The target is a bacterial DUF2281 domain-containing protein.

Target sequence: MSADQIIEDIKHLPREEQSRVVQFAVELARTRQATPERLAQIATEMLATTDASEKKRLEAELTSGFFGD

Starting minibinder sequence: MDEKSKFKKLVSVLLLIFKIILKALIKNGFSERVIEQGKEIKKELKKVYELIEKGEPDEEIAKELLRLEESIDEFYDAVQAERVLKKLKQ

Predicted structure:
Amino acid sequence: MSADQIIEDIKHLPREEQSRVVQFAVELARTRQATPERLAQIATEMLATTDASEKKRLEAELTSGFFGD
Amino acid sequence: MDEKSKFKKLVSVLLLIFKIILKALIKNGFSERVIEQGKEIKKELKKVYELIEKGEPDEEIAKELLRLEESIDEFYDAVQAERVLKKLKQ
Repeated sequence: MSADQIIEDIKHLPREEQSRVVQFAVELARTRQATPERLAQIATEMLATTDASEKKRLEAELTSGFFGD
Repeated sequence: MDEKSKFKKLVSVLLLIFKIILKALIKNGFSERVIEQGKEIKKELKKVYELIEKGEPDEEIAKELLRLEESIDEFYDAVQAERVLKKLKQ
């Protein structure tokens, strides 16, 4: 079963059941997020570097870690 | 590094994180509610930085940071919930 099919099925659930799915998805996303320690490490490196290209790479890494991507 | 220096560094790191995350939330069209929640945490972090600059006791600074940790966790959850809801509406 593809993710697109699961999402389509969820859209047809009653609002209360959708809320339960959302809560589960939030809990799952938290397992993929970078730890607070990892985010702090990335930000610390950003403050220390003077290279604009490296800062941009680190900013993207921080954003991806925060969202769990 | 003494405790004041560690606290200033930690708060500076958190302020940078929130600057970056708020920019991403605005760019990706997150709700005013979630964006304001993040702005309030950033405002509180600036207040903690000011308390450190004023020489407030380390124990009080740590207490404020622990209180903010709960707010930060709630913010993370709110962001992820809104991401899921946006996907469900597509």

The structures and binding effects described here, however plausible, are computed predictions and have not been measured.

## Design 1: I17F

The binder with I17F is predicted to match the starting design. Position 17, in the binder's first helix, lies against the target's L39, A43 and L62. Phenylalanine keeps both leucines but exchanges A43 for F66. Elsewhere the binder gains contacts with target L39, T63 and F67 and loses one with V26. The larger ring seems to rearrange the packing without improving it, and the starting design remains the current lead.

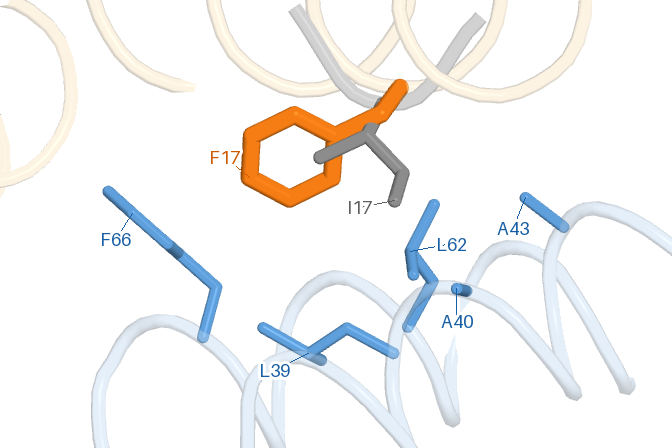
I17F beside target L39, A40, A43, L62 and F66, with the old side chain gray, the new one orange and target residues blue. Only one of the repeated predictions is pictured each time, with dashes for its possible hydrogen bonds; a bond that most other predictions lack is treated as absent in the text.

## Design 2: V79Y

Incorporating V79Y is expected to reduce affinity. V79, in the binder's third helix, rests on the target's F67. With tyrosine there, the complex cannot be modelled reliably, so no new contacts can be read. The large ring may not fit the space that valine fills, and valine stays.

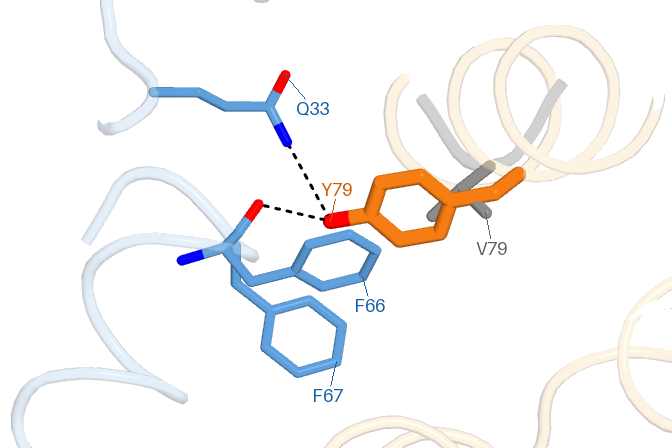
V79Y with target Q33, F66 and F67.

## Design 3: I20F

Binding is modelled for I20F, which weakens it. The binder's I20 sits on the first helix, against the target's M46, E59 and L62. The phenylalanine variant has no dependable bound structure. A rigid ring plausibly fits among these three side chains less well than isoleucine, which is retained.

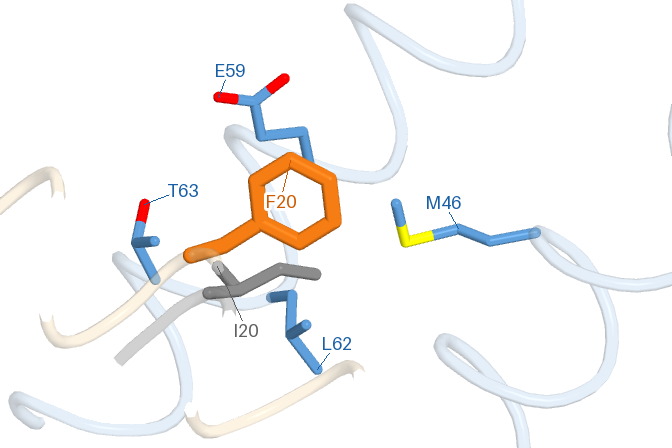
I20F with target M46, E59, L62 and T63.

## Design 4: K87V

K87V likely makes a tighter binder than the current lead, by prediction. Near the end of the third helix, lysine only grazes the target's I7 and K11, whereas valine settles against I7. A short nonpolar side chain suits an isoleucine partner, and removing a positive charge near target K11 may also help. This design becomes the current lead.

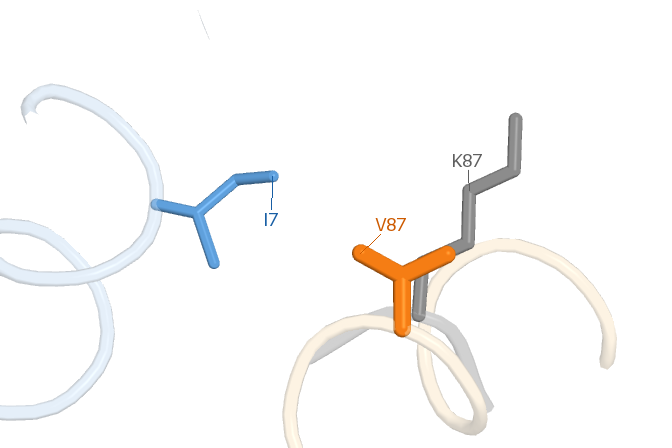
K87V with target I7.

## Design 5: I17V

Predicted affinity for the I17V variant goes up. Valine, one carbon smaller, keeps the target's L39 and L62 but no longer reaches A43, and the binder's L16 loses a contact with target M46. These losses do not explain the gain. The site tolerates phenylalanine, so it is not simply short of room, although valine may let the helices settle together more comfortably. I17V is carried forward.

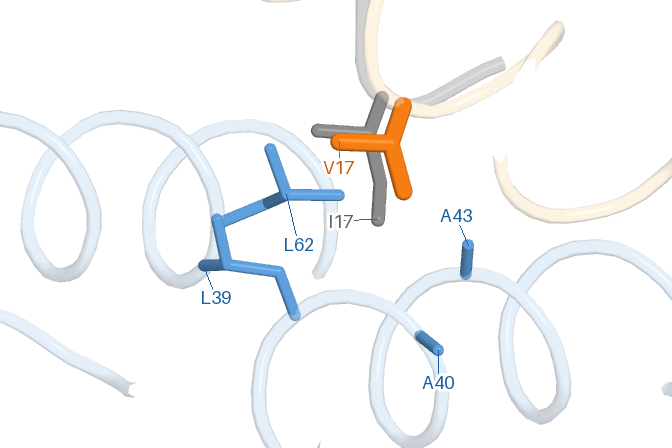
I17V with target L39, A40, A43 and L62.

## Design 6: L25F and F30M

The binder with L25F and F30M underperforms the current lead in the prediction. Both L25, in the first helix, and F30, in the following loop, lie against the target's F67. The new F25 also reaches target F66, but M30 scarcely meets F67, and the binder's A24 loses hold of it. A looser enclosure of that ring may outweigh the added contact. The two edits cannot be judged separately, and neither is kept.

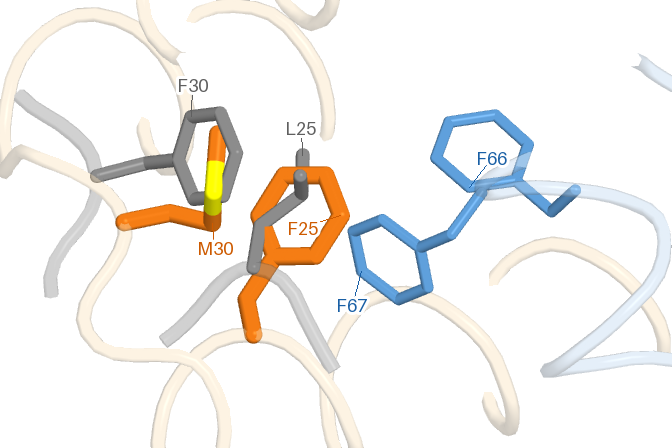
L25F and F30M with target F66 and F67.

## Design 7: V79I

Incorporating V79I is predicted to lower affinity. In the current lead, V79 touches both F66 and F67 of the target, and isoleucine does the same. The binder's D73 even gains a backbone hydrogen bond with target R30, so the contacts do not account for the decline. Together with V79Y, the result suggests that this position has little room for anything larger than valine, which stays.

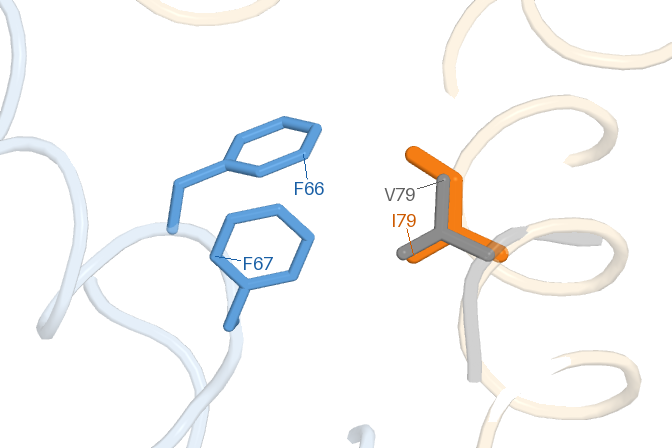
V79I with target F66 and F67.

## Design 8: K23R and Q80W

Binding is computed for K23R with Q80W, which together hurt it badly. In the first helix, arginine preserves lysine's salt bridge to the target's E59. In the third, Q80 lies against target V26, A29 and Q33 and hydrogen-bonds to the backbone of F67. Tryptophan keeps A29 and Q33, hydrogen-bonds to the latter and touches F67 and G68, but gives up V26 and the backbone bond.

The binder's V84 picks up target V26, but its V17 loses L62, and both D73's salt bridge and Y76's contact with target R30 disappear. The bulky indole is the likelier source of this disruption, though neither edit is tested alone. Both are dropped.

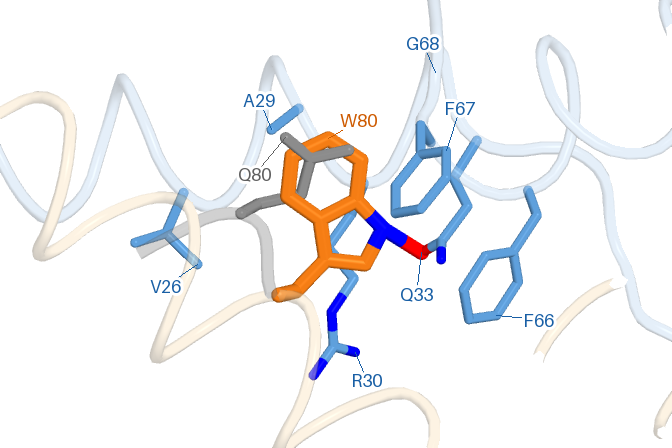
Q80W with target V26, A29, R30, Q33, F66, F67 and G68.

## Design 9: I21Y and A24S

I21Y and A24S likely make the binder much looser than the current lead, according to the prediction. On the first helix, I21 meets the target's F66 and A24 meets F67. The variant yields no trustworthy binding arrangement. Both edits bring a hydroxyl group to an aromatic patch, where burial without a hydrogen-bond partner would be costly, and tyrosine adds bulk as well. Either or both could be responsible, and the current lead is unchanged.

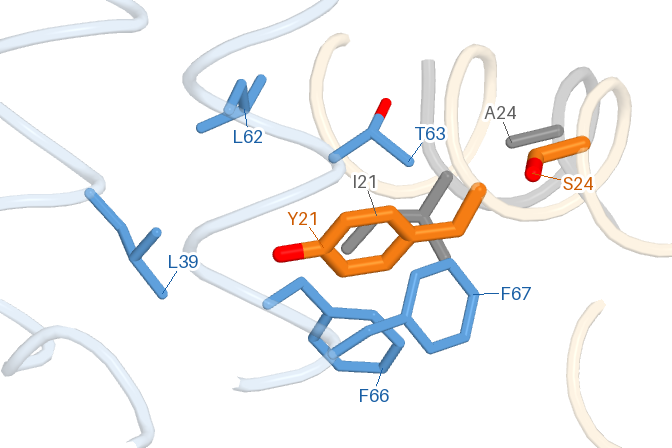
I21Y and A24S with target L39, L62, T63, F66 and F67.

## Design 10: L85Y

Predicted affinity for the L85Y variant rises. Late in the third helix, L85 of the current lead makes only glancing contact with the target's V22. Tyrosine rests firmly against that residue, probably because its longer, flat side chain spans a gap that leucine leaves open. This design becomes the current lead.

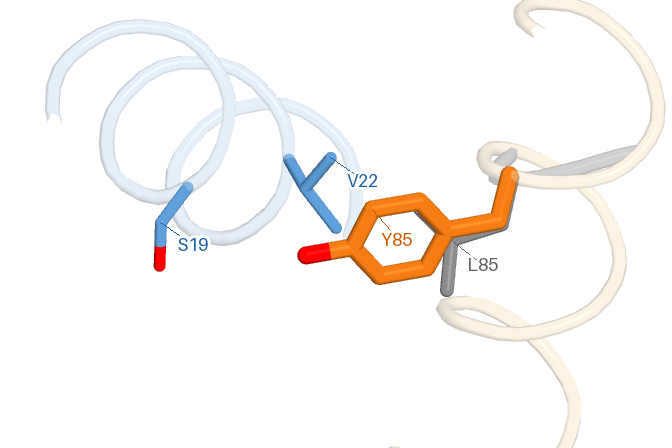
L85Y with target S19 and V22.

## Design 11: Y76Q

The binder with Y76Q is expected to bind less well than the current lead. From the third helix, Y76 contacts the target's Q33, P36 and F66 and hydrogen-bonds to the backbone of A34. Glutamine retains only F66. The binder's I21 gains target L62, but its A24 loses F67 and its Q80 loses V26. Tyrosine appears to suit the site because it pairs a broad ring with a hydroxyl that reaches the target's loop, and it is retained.

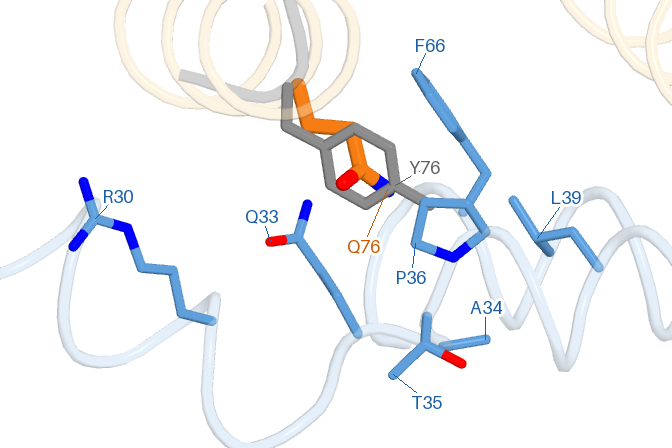
Y76Q with target R30, Q33, A34, T35, P36, L39 and F66.

## Design 12: L16F

Incorporating L16F leaves predicted affinity about the same. L16, in the first helix, lies against the target's A43 and L47, and phenylalanine adds M46. The site seems to accept a larger nonpolar group without rewarding it, so the edit is not adopted.

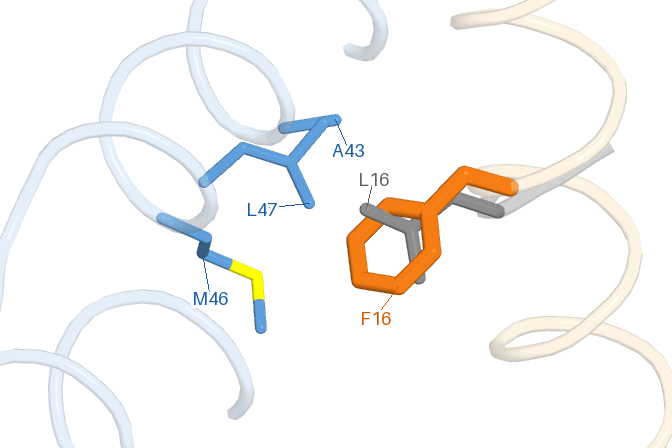
L16F with target A43, M46 and L47.

## Design 13: D77L and V79E

Binding is modelled for D77L with V79E, which together weaken it sharply. In the third helix, D77 touches the target's V26 and forms a salt bridge with R30, while V79 meets F66 and F67. No credible complex emerges for the variant. Leucine cannot make the salt bridge, and glutamate places a longer, charged side chain against two aromatic rings. Either mismatch could explain the loss, and both edits are discarded.

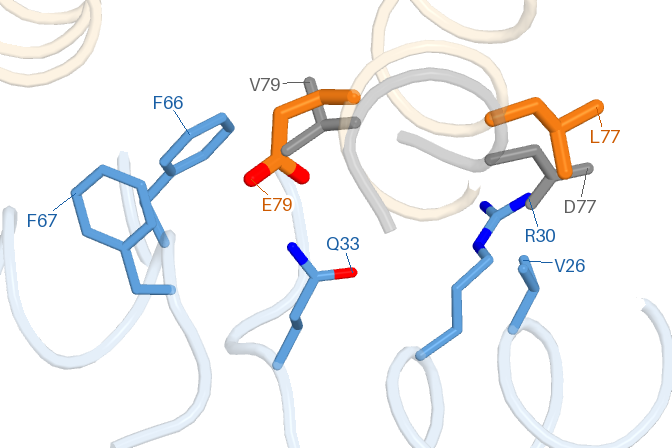
D77L and V79E with target V26, R30, Q33, F66 and F67.

## Design 14: V13A and N28R

V13A and N28R together likely make a tighter binder than the current lead, as modelled. Both lie in the first helix. Alanine keeps valine's contact with the target's A40. N28 has no consistent partner, whereas arginine lies along target F67 and forms a salt bridge with D69. In addition, the binder's L14 reaches target A40, its L16 regains M46, and its Q80 hydrogen-bonds to Q33.

The smaller residue may let the helix approach more closely, while arginine offers both a long chain for the ring and a charge for the aspartate. Their separate contributions are unknown, and the pair is carried forward.

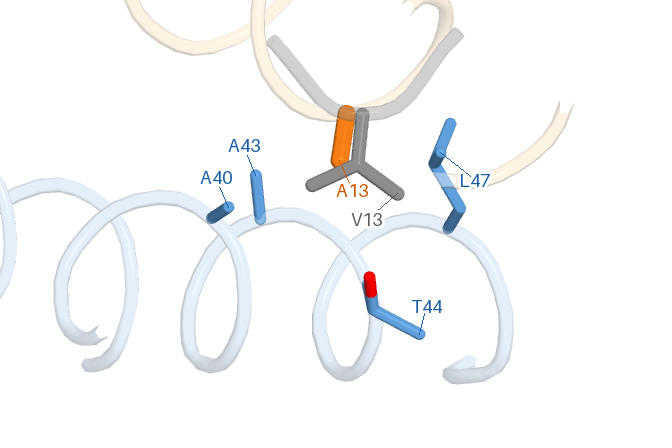
V13A with target A40, A43, T44 and L47.

## Design 15: L16V

Predicted affinity for the L16V variant is essentially unchanged. L16 now touches the target's A43, M46 and L47, and valine keeps all but M46. As with L16F, the M46 contact seems to matter little, and nonpolar side chains of quite different sizes serve equally well. The current lead keeps leucine.

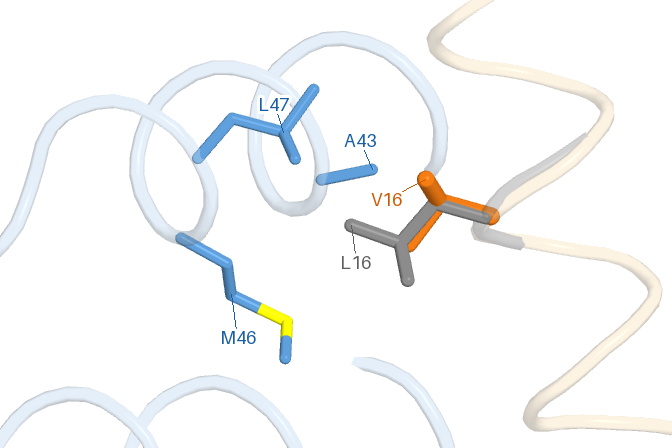
L16V with target A43, M46 and L47.

## Design 16: D2T

The binder with D2T is predicted to match the current lead. Position 2 lies in the loop at the binder's amino terminus, and neither aspartate nor threonine makes a lasting contact with the target. That probably explains the lack of effect, and the edit is not kept.

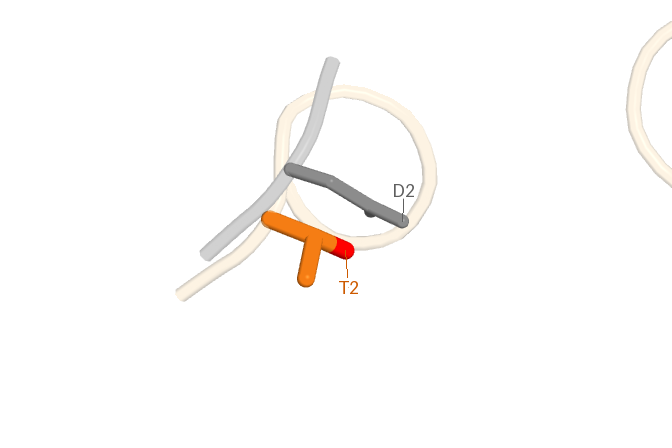
D2T, with no target residue close enough to be drawn.

## What the target wants from a binder

The best design overall is design 14, which carries V13A, I17V, N28R, L85Y and K87V. It is predicted to bind far better than the starting design, with a confidently modelled interface.

Final sequence: MDEKSKFKKLVSALLLVFKIILKALIKRGFSERVIEQGKEIKKELKKVYELIEKGEPDEEIAKELLRLEESIDEFYDAVQAERVYKVLKQ

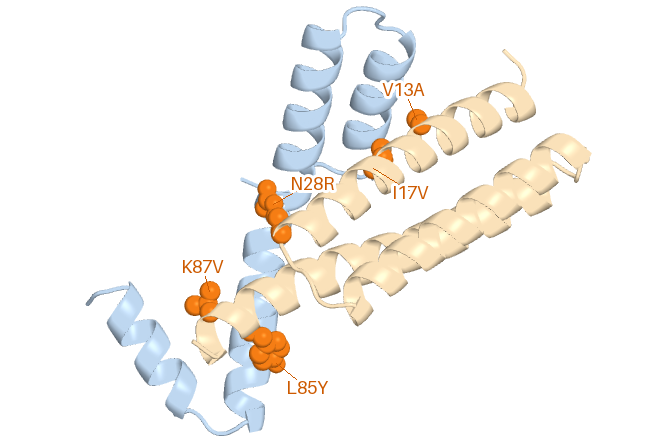
The final complex, with the target pale blue, the binder pale orange and side chains that differ from the start as orange spheres.

The predictions favor a closely fitted nonpolar surface around the target's F66 and F67, supplied by the binder's I21, A24, L25, F30, F75 and V79. Along the first helix, they favor valine at 17 and isoleucine at 20 against target L62, while position 16 accepts valine, leucine or phenylalanine. Alanine at 13 and arginine at 28 are favored as a pair. Toward the end of the third helix, predicted binding benefits from turning glancing contacts into firm ones, with tyrosine at 85 on target V22 and valine at 87 on target I7.

The favored design also matches the target's polar groups. The binder's K23 pairs with target E59, its D73 and D77 with R30, and its R28 and R83 with D69. Its Y76 and Q80 hydrogen-bond to the target's backbone at A34 and F67, respectively.

The predictions argue against enlarging binder positions 20 and 79 or replacing Y76 with glutamine. Less certainly, because these edits come in pairs, they disfavor tryptophan at 80, moving the aromatic ring from 30 to 25, removing the charge at 77, and placing hydroxyls or a carboxylate against the target's two phenylalanines. Added contacts alone do not ensure better predicted binding, and the shape and chemistry of the fit appear to matter more.